The target is a GIY-YIG nuclease family protein from Bacteroidota.

Target sequence: MSMSFELSIDVSEFHDFNKQGLIKIQQNPWVRNQWPVVYFIRNEAKAEAYVGESTNAASRIANHLTNPVKASIFNQISIIGCDKFNKSVTLDIESNLIRYISSEGTYKLKNGNDGLIVRNYYQRELYKDLFKEVWKKLIDKKIITKSLKEVENSDLFKYSRPIPR

Starting minibinder sequence: MTIEERLARALKEYEENDIDIAIDYLYKAVEMYEHGLDTEVSKEILSRILEAIGRSDLPGVEEALSDGASIEEIINVIRNIIEYLKKQQ

A model of the two together, with the target as the first chain:
């Protein structure tokens, strides 16, 4: 079948990482209604980024702005929303984005001890389709370049898998 | 990641002086509880965080560290810790 189904993933771009940018972010329909979202803060020129999720993304991003080093680094924010997101889904997507973006290589993540591969996470089968659509949108927006298969076949990603106990 | 694990990471980030990341982990722990994703948290991790920030006098601490404390009482102290740390920035 050639018909593609879009899961209505919305990626809204904001080009200011400051108080005025936060005002605009709060007007985003997902954020305004306290819907769980995933956010991606970055600087394309420096190839540095941070991945997060929240039901109050404006407050959480404002908290990041209180770090002067991060405020001087980041200049762009994507808000990723979807009708099918709930807190469980956005936590799952955040964890998978951290793993996949860390291996994909376009950005160095600043998520605390990021760059280390997520070790104890499992992905529910139900959520895999949502994650695939998020990844597709990031490619469409030219935020990243490698497909999920390319990332999964990389040596860096293979070492990120949990070691069975 | 459990609530306990996120609180432990919050403590680590606080000790490394990355206060905004510590606050973020505390928020996520609270949000997990509020959305029913995890309901277990120890008084030990709460006590360690309170000791690290030096504020065992915050509202609700005595109740949250008591033998009969509910998870909600512990989470309420975490909310108070978040507000304290935000004001210190």
């Amino acid at each position: 079948m050639s018909m593609s189904f879009e899961l209505s993933i919305d990626v809204s771009e904001f080009h200011d990482f400051n108080k005025q940018g936060l005002i605009k972010i709060q007007q985003n329909p997902w954020v305004r209604n306290q819907w769980p979202v995933v956010y991606f803060i970055r600087n394309e020129a420096k190839a540095e980024a941070y991945v997060g999720e929240s039901t109050n993304a404006a407050s959480r991003i404002a908290n990041h702005l209180t770090n002067p080093v991060k405020a001087s680094i980041f200049n762009q924010i994507s808000i990723i929303g979807c009708d099918k997101f709930n807190k469980s889904v956005t936590l799952d997507i955040e964890s998978n984005l951290i793993r996949y973006i860390s291996s994909e290589g376009t950005y160095k993540l600043k998520n605390g001890n990021d760059g280390l591969i997520v070790r104890n996470y499992y992905q529910r089968e139900l959520y895999k389709d949502l994650f695939k659509e998020v990844w597709k949108k990031l490619i469409d927006k030219k935020i990243i370049t490698k497909s999920l298969k390319e990332v999964e076949n990389s040596d860096l990603f293979k070492y990120s898998r949990p070691i069975p106990r | 990641m459990t609530i306990e694990e996120r609180l432990a990471r919050a403590l680590k980030e606080y000790e490394e002086n990355d206060i905004d990341i510590a606050i973020d982990y505390l928020y996520k722990a609270v949000e997990m509880y509020e959305h029913g994703l995890d309901t277990e948290v120890s008084k030990e991790i709460l006590s360690r965080i309170l000791e690290a920030i030096g504020r065992s006098d915050l509202p609700g601490v005595e109740e949250a560290l008591s033998d009969g404390a509910s998870i909600e009482e512990i989470i309420n102290v975490i909310r108070n810790i978040i507000e304290y740390l935000k004001k210190q920035q």

All structures and changes in binding described here are computed, not measured.

The first candidate makes the changes D24W/E31L in the binder's second helix. The starting design cannot be placed reliably on the target, so neither acidic residue has known partners. Predicted binding is weaker. The candidate's placement is just as uncertain, leaving no contacts to explain the result, and the starting design remains the parent.

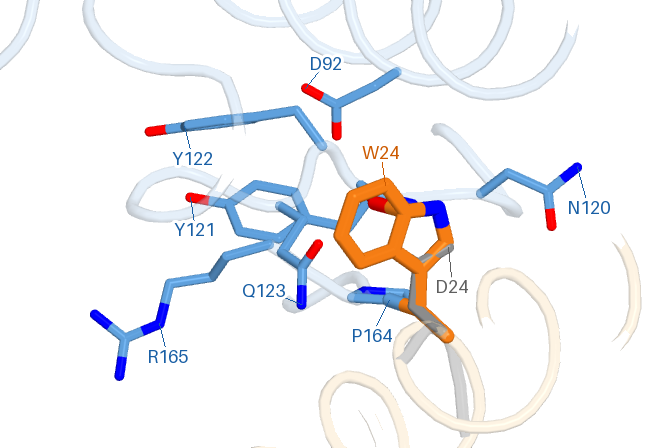
D24W near target Y121, Y122 and R165, with the parent laid onto the candidate's pose, the old side chain in gray, the new one in orange and target residues in blue. Throughout, dashed lines are the polar contacts of just the one model drawn; the discussion ignores those that don't recur across predictions.

I21L/K28H alters two more positions on that helix, again with no known contacts. The pair is computed to be unfavorable and is dropped. No dependable binding mode emerges to suggest why.

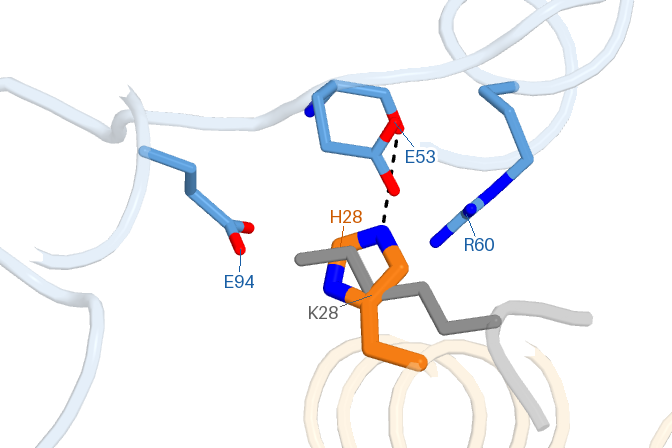
K28H with target E53, R60 and E94.

E31I/K86Y replaces charged residues in the second and fifth helices, neither with established partners. Predicted affinity is lower, and the parent stays. The complex remains too uncertain to interpret.

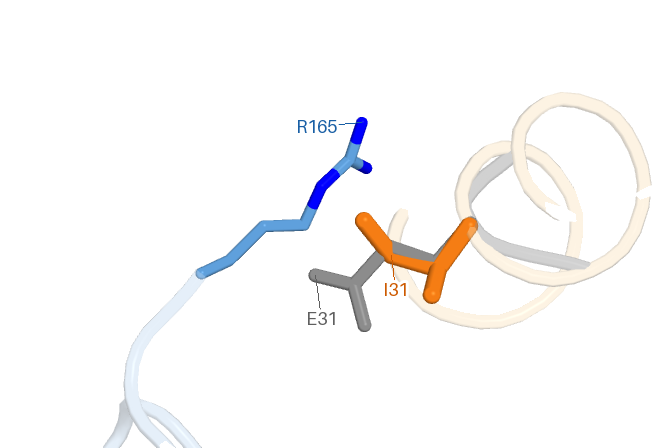
E31I near target R165, with the parent laid onto the candidate's pose.

E5D/K28S shortens a side chain in each of the first two helices, whose contacts are still undefined. Predicted binding is stronger, and this candidate becomes the parent. The binder now has a credible placement, with D5 grazing target R119 and S28 lying lightly against target E53, R60 and L91. A small serine may let the helix settle where lysine would crowd or repel R60, although the two changes cannot be separated.

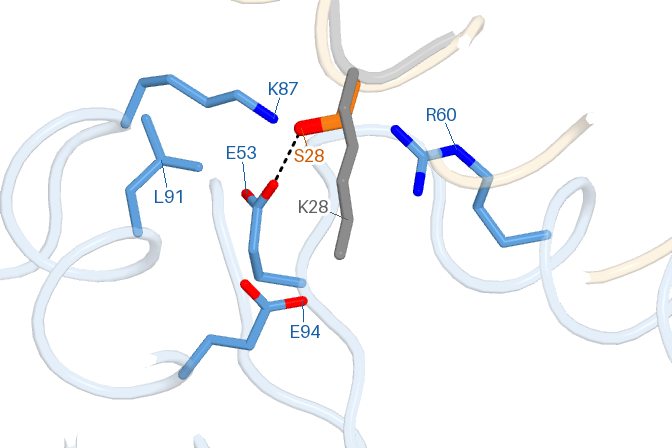
K28S with target E53, R60, K87, L91 and E94.

D5E/S28L enlarges those same residues, which make only glancing contact with the target. Predicted affinity is much lower, and the model no longer settles on a placement. This fits the idea that position 28 has little room, but the return to glutamate at position 5 could also be responsible. D5 and S28 stay.

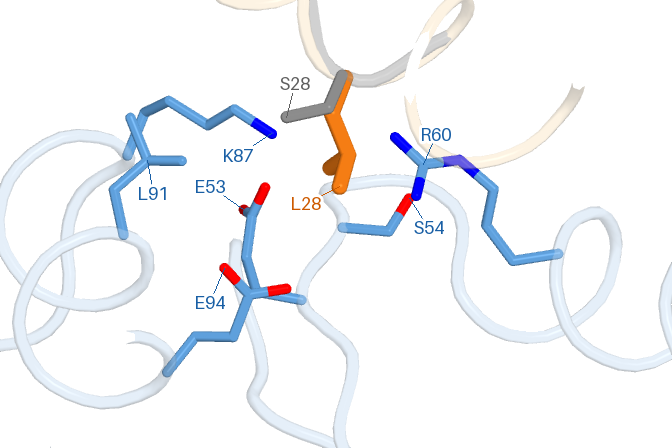
S28L laid onto the parent's pose, with target E53, R60 and L91.

M1L/E13H changes the binder's first residue, which brushes target S95 and R119, and a first-helix glutamate at the fringe of target N111 and G112. The combination is computed to be strongly unfavorable and is discarded. The binding mode becomes uncertain, a loss that such light contacts do not explain.

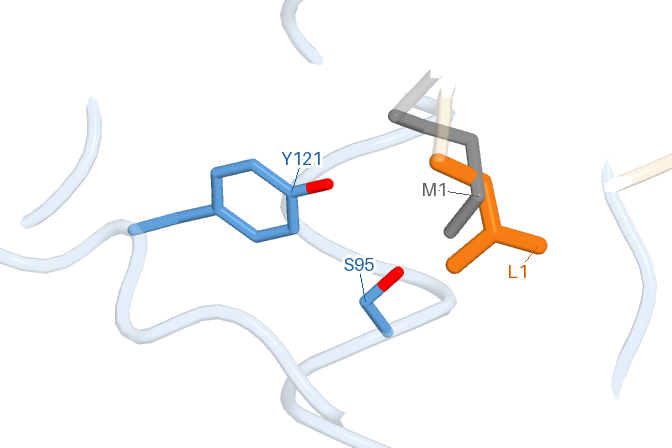
M1L laid onto the parent's pose, with target S95 and Y121.

The next candidate is D20Q/E31R/L37K. In the second helix, D20 hydrogen-bonds to target N63, H64 and N67 and forms a salt bridge with K70. Binder E31 bridges target R60 and K87 and hydrogen-bonds to S54 and the T55 backbone, though it sits near the like-charged E53. The binder's loop residue L37 rests against target K87 and S88.

Predicted binding is far weaker, with no reliable placement, so the parent is kept. Removing two acids and adding two bases beside the target's arginine and lysines probably turns attraction into repulsion.

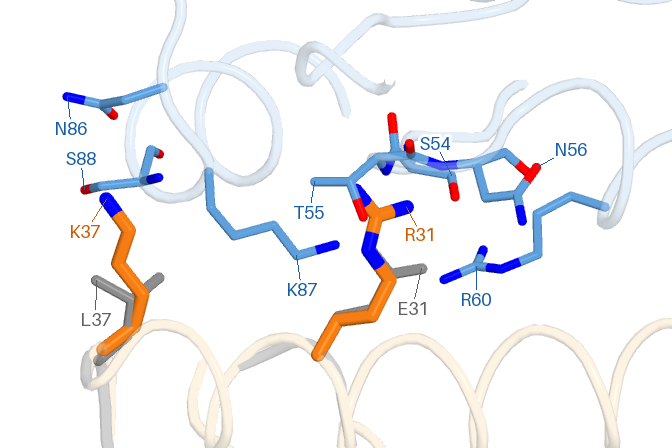
E31R and L37K laid onto the parent's pose, with target S54, T55, R60, K87 and S88.

R9W/M32I changes a first-helix arginine lying against target L116 and a second-helix methionine lying against target L91. Predicted affinity is higher, and both changes are carried forward. W9 covers target L116 and I117, while I32 keeps the L91 contact. An indole plausibly suits that nonpolar patch better than a charged group, though either change could supply the gain. It comes despite the loss of a hydrogen bond from binder Y25 to the backbone of target N111.

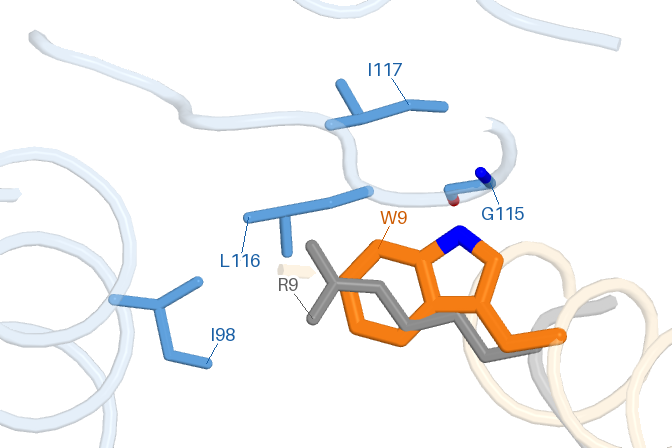
R9W with target I98, L116 and I117.

I21F, on its own, enlarges a second-helix residue that sits against target Y50 and K110. The change is computed to be strongly unfavorable, and the parent keeps I21. The phenylalanine does reach further, adding target H64 and K70. Binder D24 and S28 also gain hydrogen bonds to target R60 and E53, respectively, while binder E31 loses its packing against target S54. These contacts do not account for so large a drop, a reminder that touching more of the target need not improve a prediction.

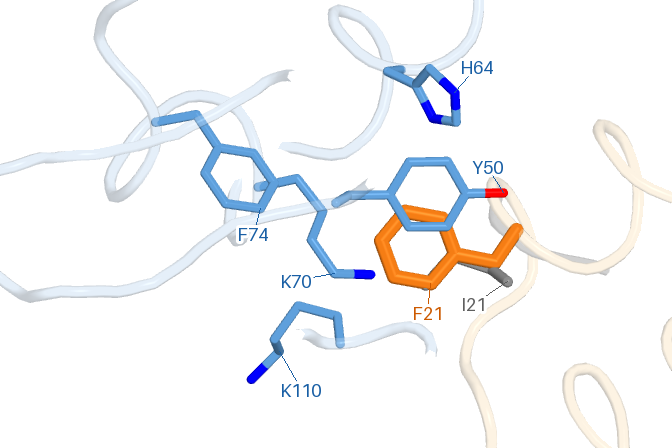
I21F with target Y50, H64, K70, F74 and K110.

E13F replaces the first-helix glutamate, which in the current parent hydrogen-bonds to the backbone of target G112. Predicted binding is stronger, making this the new parent. F13 gives up that bond and lies against target N111. Because the change is made alone, the gain belongs to it. A broad nonpolar ring probably covers this target loop to better effect than an exposed acid does.

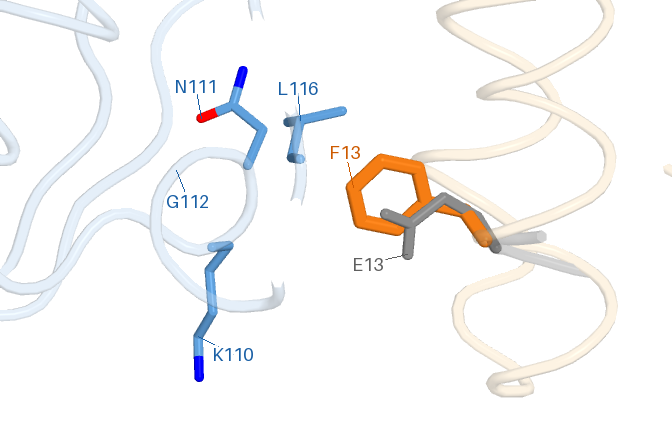
E13F with target K110, N111, G112 and L116.

D24W is now tried alone. In the second helix, D24 hydrogen-bonds to target Y39 and Y50, nestles against Y50 and H64, and forms a salt bridge with R60. Predicted affinity is far lower, and D24 is retained. The candidate has no trustworthy placement. Tryptophan cannot reproduce the carboxylate's network of bonds and is probably too bulky for this polar site.

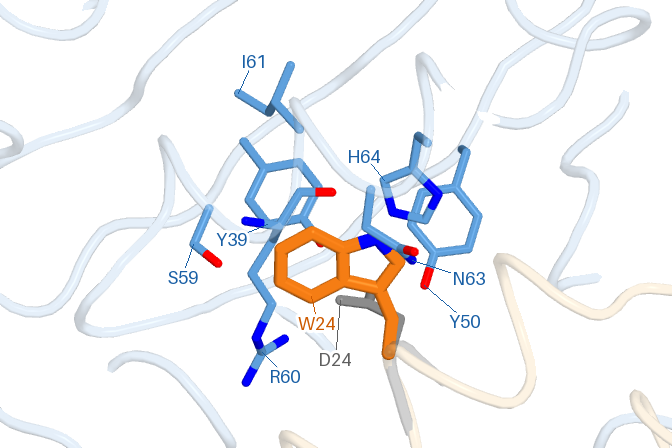
D24W laid onto the parent's pose, with target Y39, Y50, R60 and H64.

E31K/I32L changes two neighbors in the second helix. E31 hydrogen-bonds to target S54 and T55 and pairs with R60 and K87, while I32 touches target L91. The pair is computed to be highly unfavorable and is set aside. With the binding mode unresolved, the cause must be inferred. Putting lysine between two positive target residues seems a likelier problem than exchanging isoleucine for leucine.

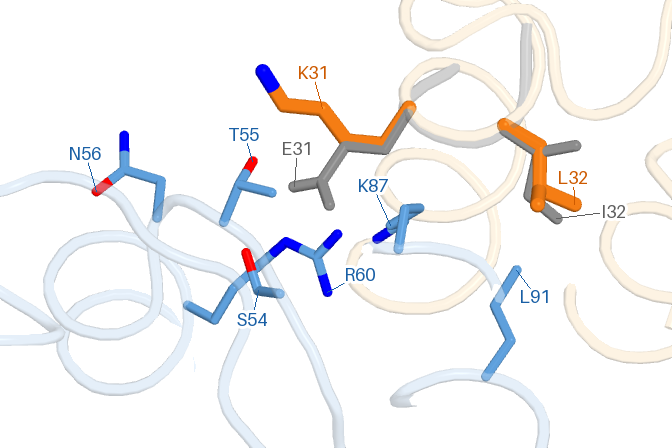
E31K and I32L laid onto the parent's pose, with target S54, T55, R60, K87 and L91.

I21F/L37I/T39N revisits position 21 along with two binder loop residues. I21 contacts target Y50 and K110, L37 contacts target K87 and S88, and T39 has no lasting partner. Predicted binding is stronger, and all three changes pass into the parent.

F21 now lies among target Y50, H64, K70, F74 and K110. I37 adds target L91 to its contacts, while N39 still has none that persist. Binder W9 and Y25 also gain packing against target N111. Since I21F was unfavorable alone in an earlier parent, it cannot simply take the credit. The ring may fit only alongside F13 or the altered loop, or the loop changes may outweigh its cost.

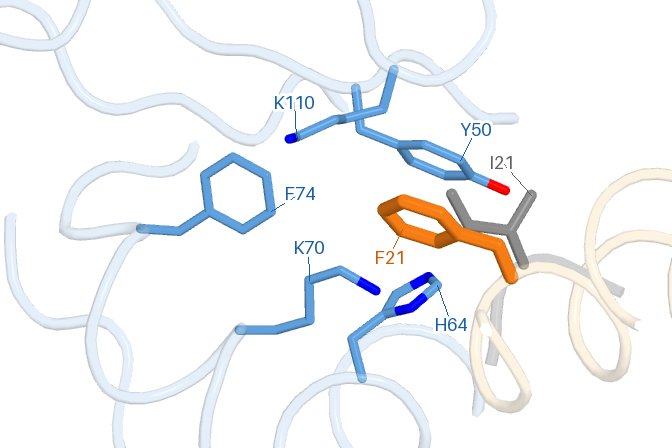
I21F with target Y50, H64, K70, F74 and K110.

E31A/H35R changes the glutamate that binds target S54, T55, R60 and K87, together with a histidine one helical turn away that leans on target T55 and K87. Predicted affinity is much lower, so the parent stands. No stable placement is found. Alanine removes the salt bridges and arginine brings positive charge near target K87, and either could be costly.

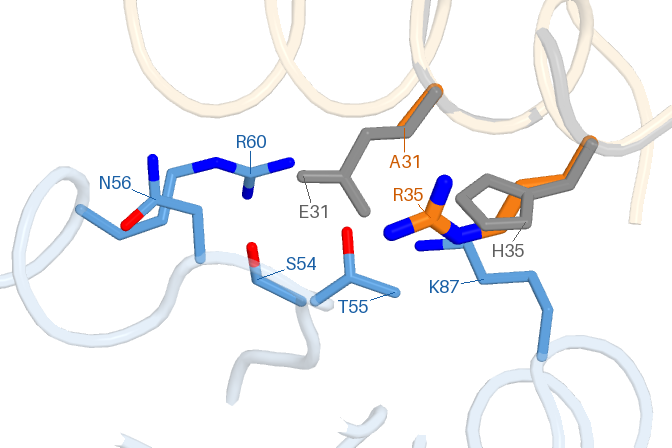
E31A and H35R laid onto the parent's pose, with target S54, T55, R60 and K87.

D5E/F13Y/F21W makes three side chains larger. D5 skims target V118 and R119, F13 rests on target K110 and N111, and F21 occupies the site around target Y50, H64 and F74. Predicted binding is far weaker, and the candidate, which cannot be positioned with confidence, is rejected. Tryptophan may overfill the site at position 21, but the added hydroxyl at 13 or the longer acid at 5 could also contribute.

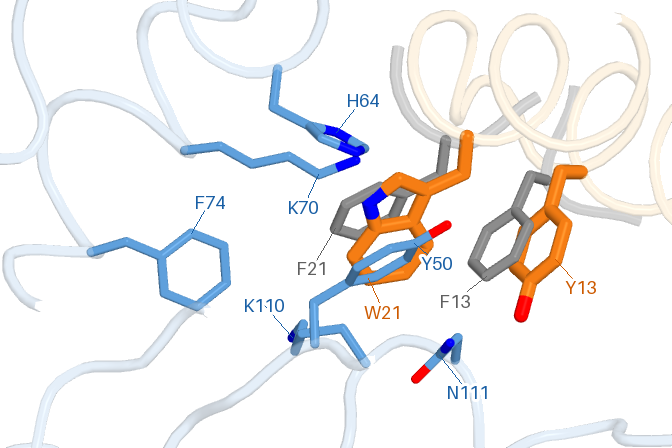
F21W and F13Y with target Y50, H64, F74, K110 and N111.

The best design overall is the parent produced by I21F/L37I/T39N. Relative to the start it carries E5D/R9W/E13F/I21F/K28S/M32I/L37I/T39N, and it has much stronger predicted binding and a confidently modelled interface.

Final sequence: MTIEDRLAWALKFYEENDIDFAIDYLYSAVEIYEHGIDNEVSKEILSRILEAIGRSDLPGVEEALSDGASIEEIINVIRNIIEYLKKQQ

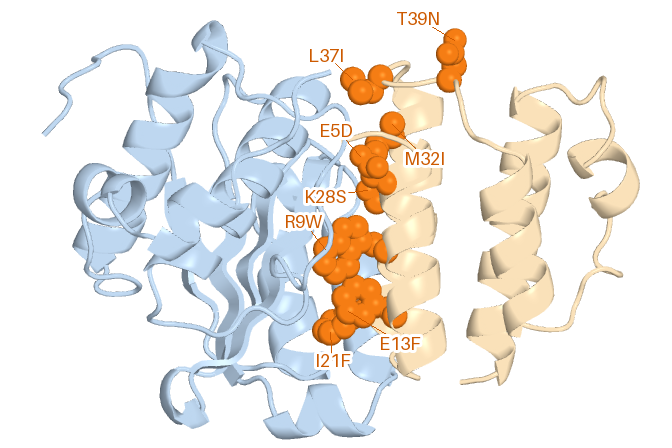
The final complex, with the target in pale blue, the binder in pale orange and side chains that differ from the start as orange spheres.

For this target, the predictions favor a binder whose second helix presents acids to a basic, polar surface. Binder D20 pairs with target K70 and bonds to H64 and N67, D24 links target Y39, Y50 and R60, and E31 spans target R60 and K87. Every candidate that replaces one of these acids is computed to be unfavorable, though only D24 is tested alone. Salt bridges from binder D18 to target K70 and from binder R6 to target E94 add modelled support.

Around those acids, the predictions favor nonpolar cover: aromatic residues at binder positions 9, 13 and 25 against the target loop around N111, and isoleucines at 32 and 37 against target L91. F13 has the clearest support, whereas phenylalanine at 21, beside target Y50 and F74, appears to depend on its context. Position 28 seems best kept small, with aspartate at 5, although the two are never assessed separately. The predictions argue against positive charge facing target R60 and K87, bulk in place of binder D24 and, less certainly, a ring larger than phenylalanine at binder position 21.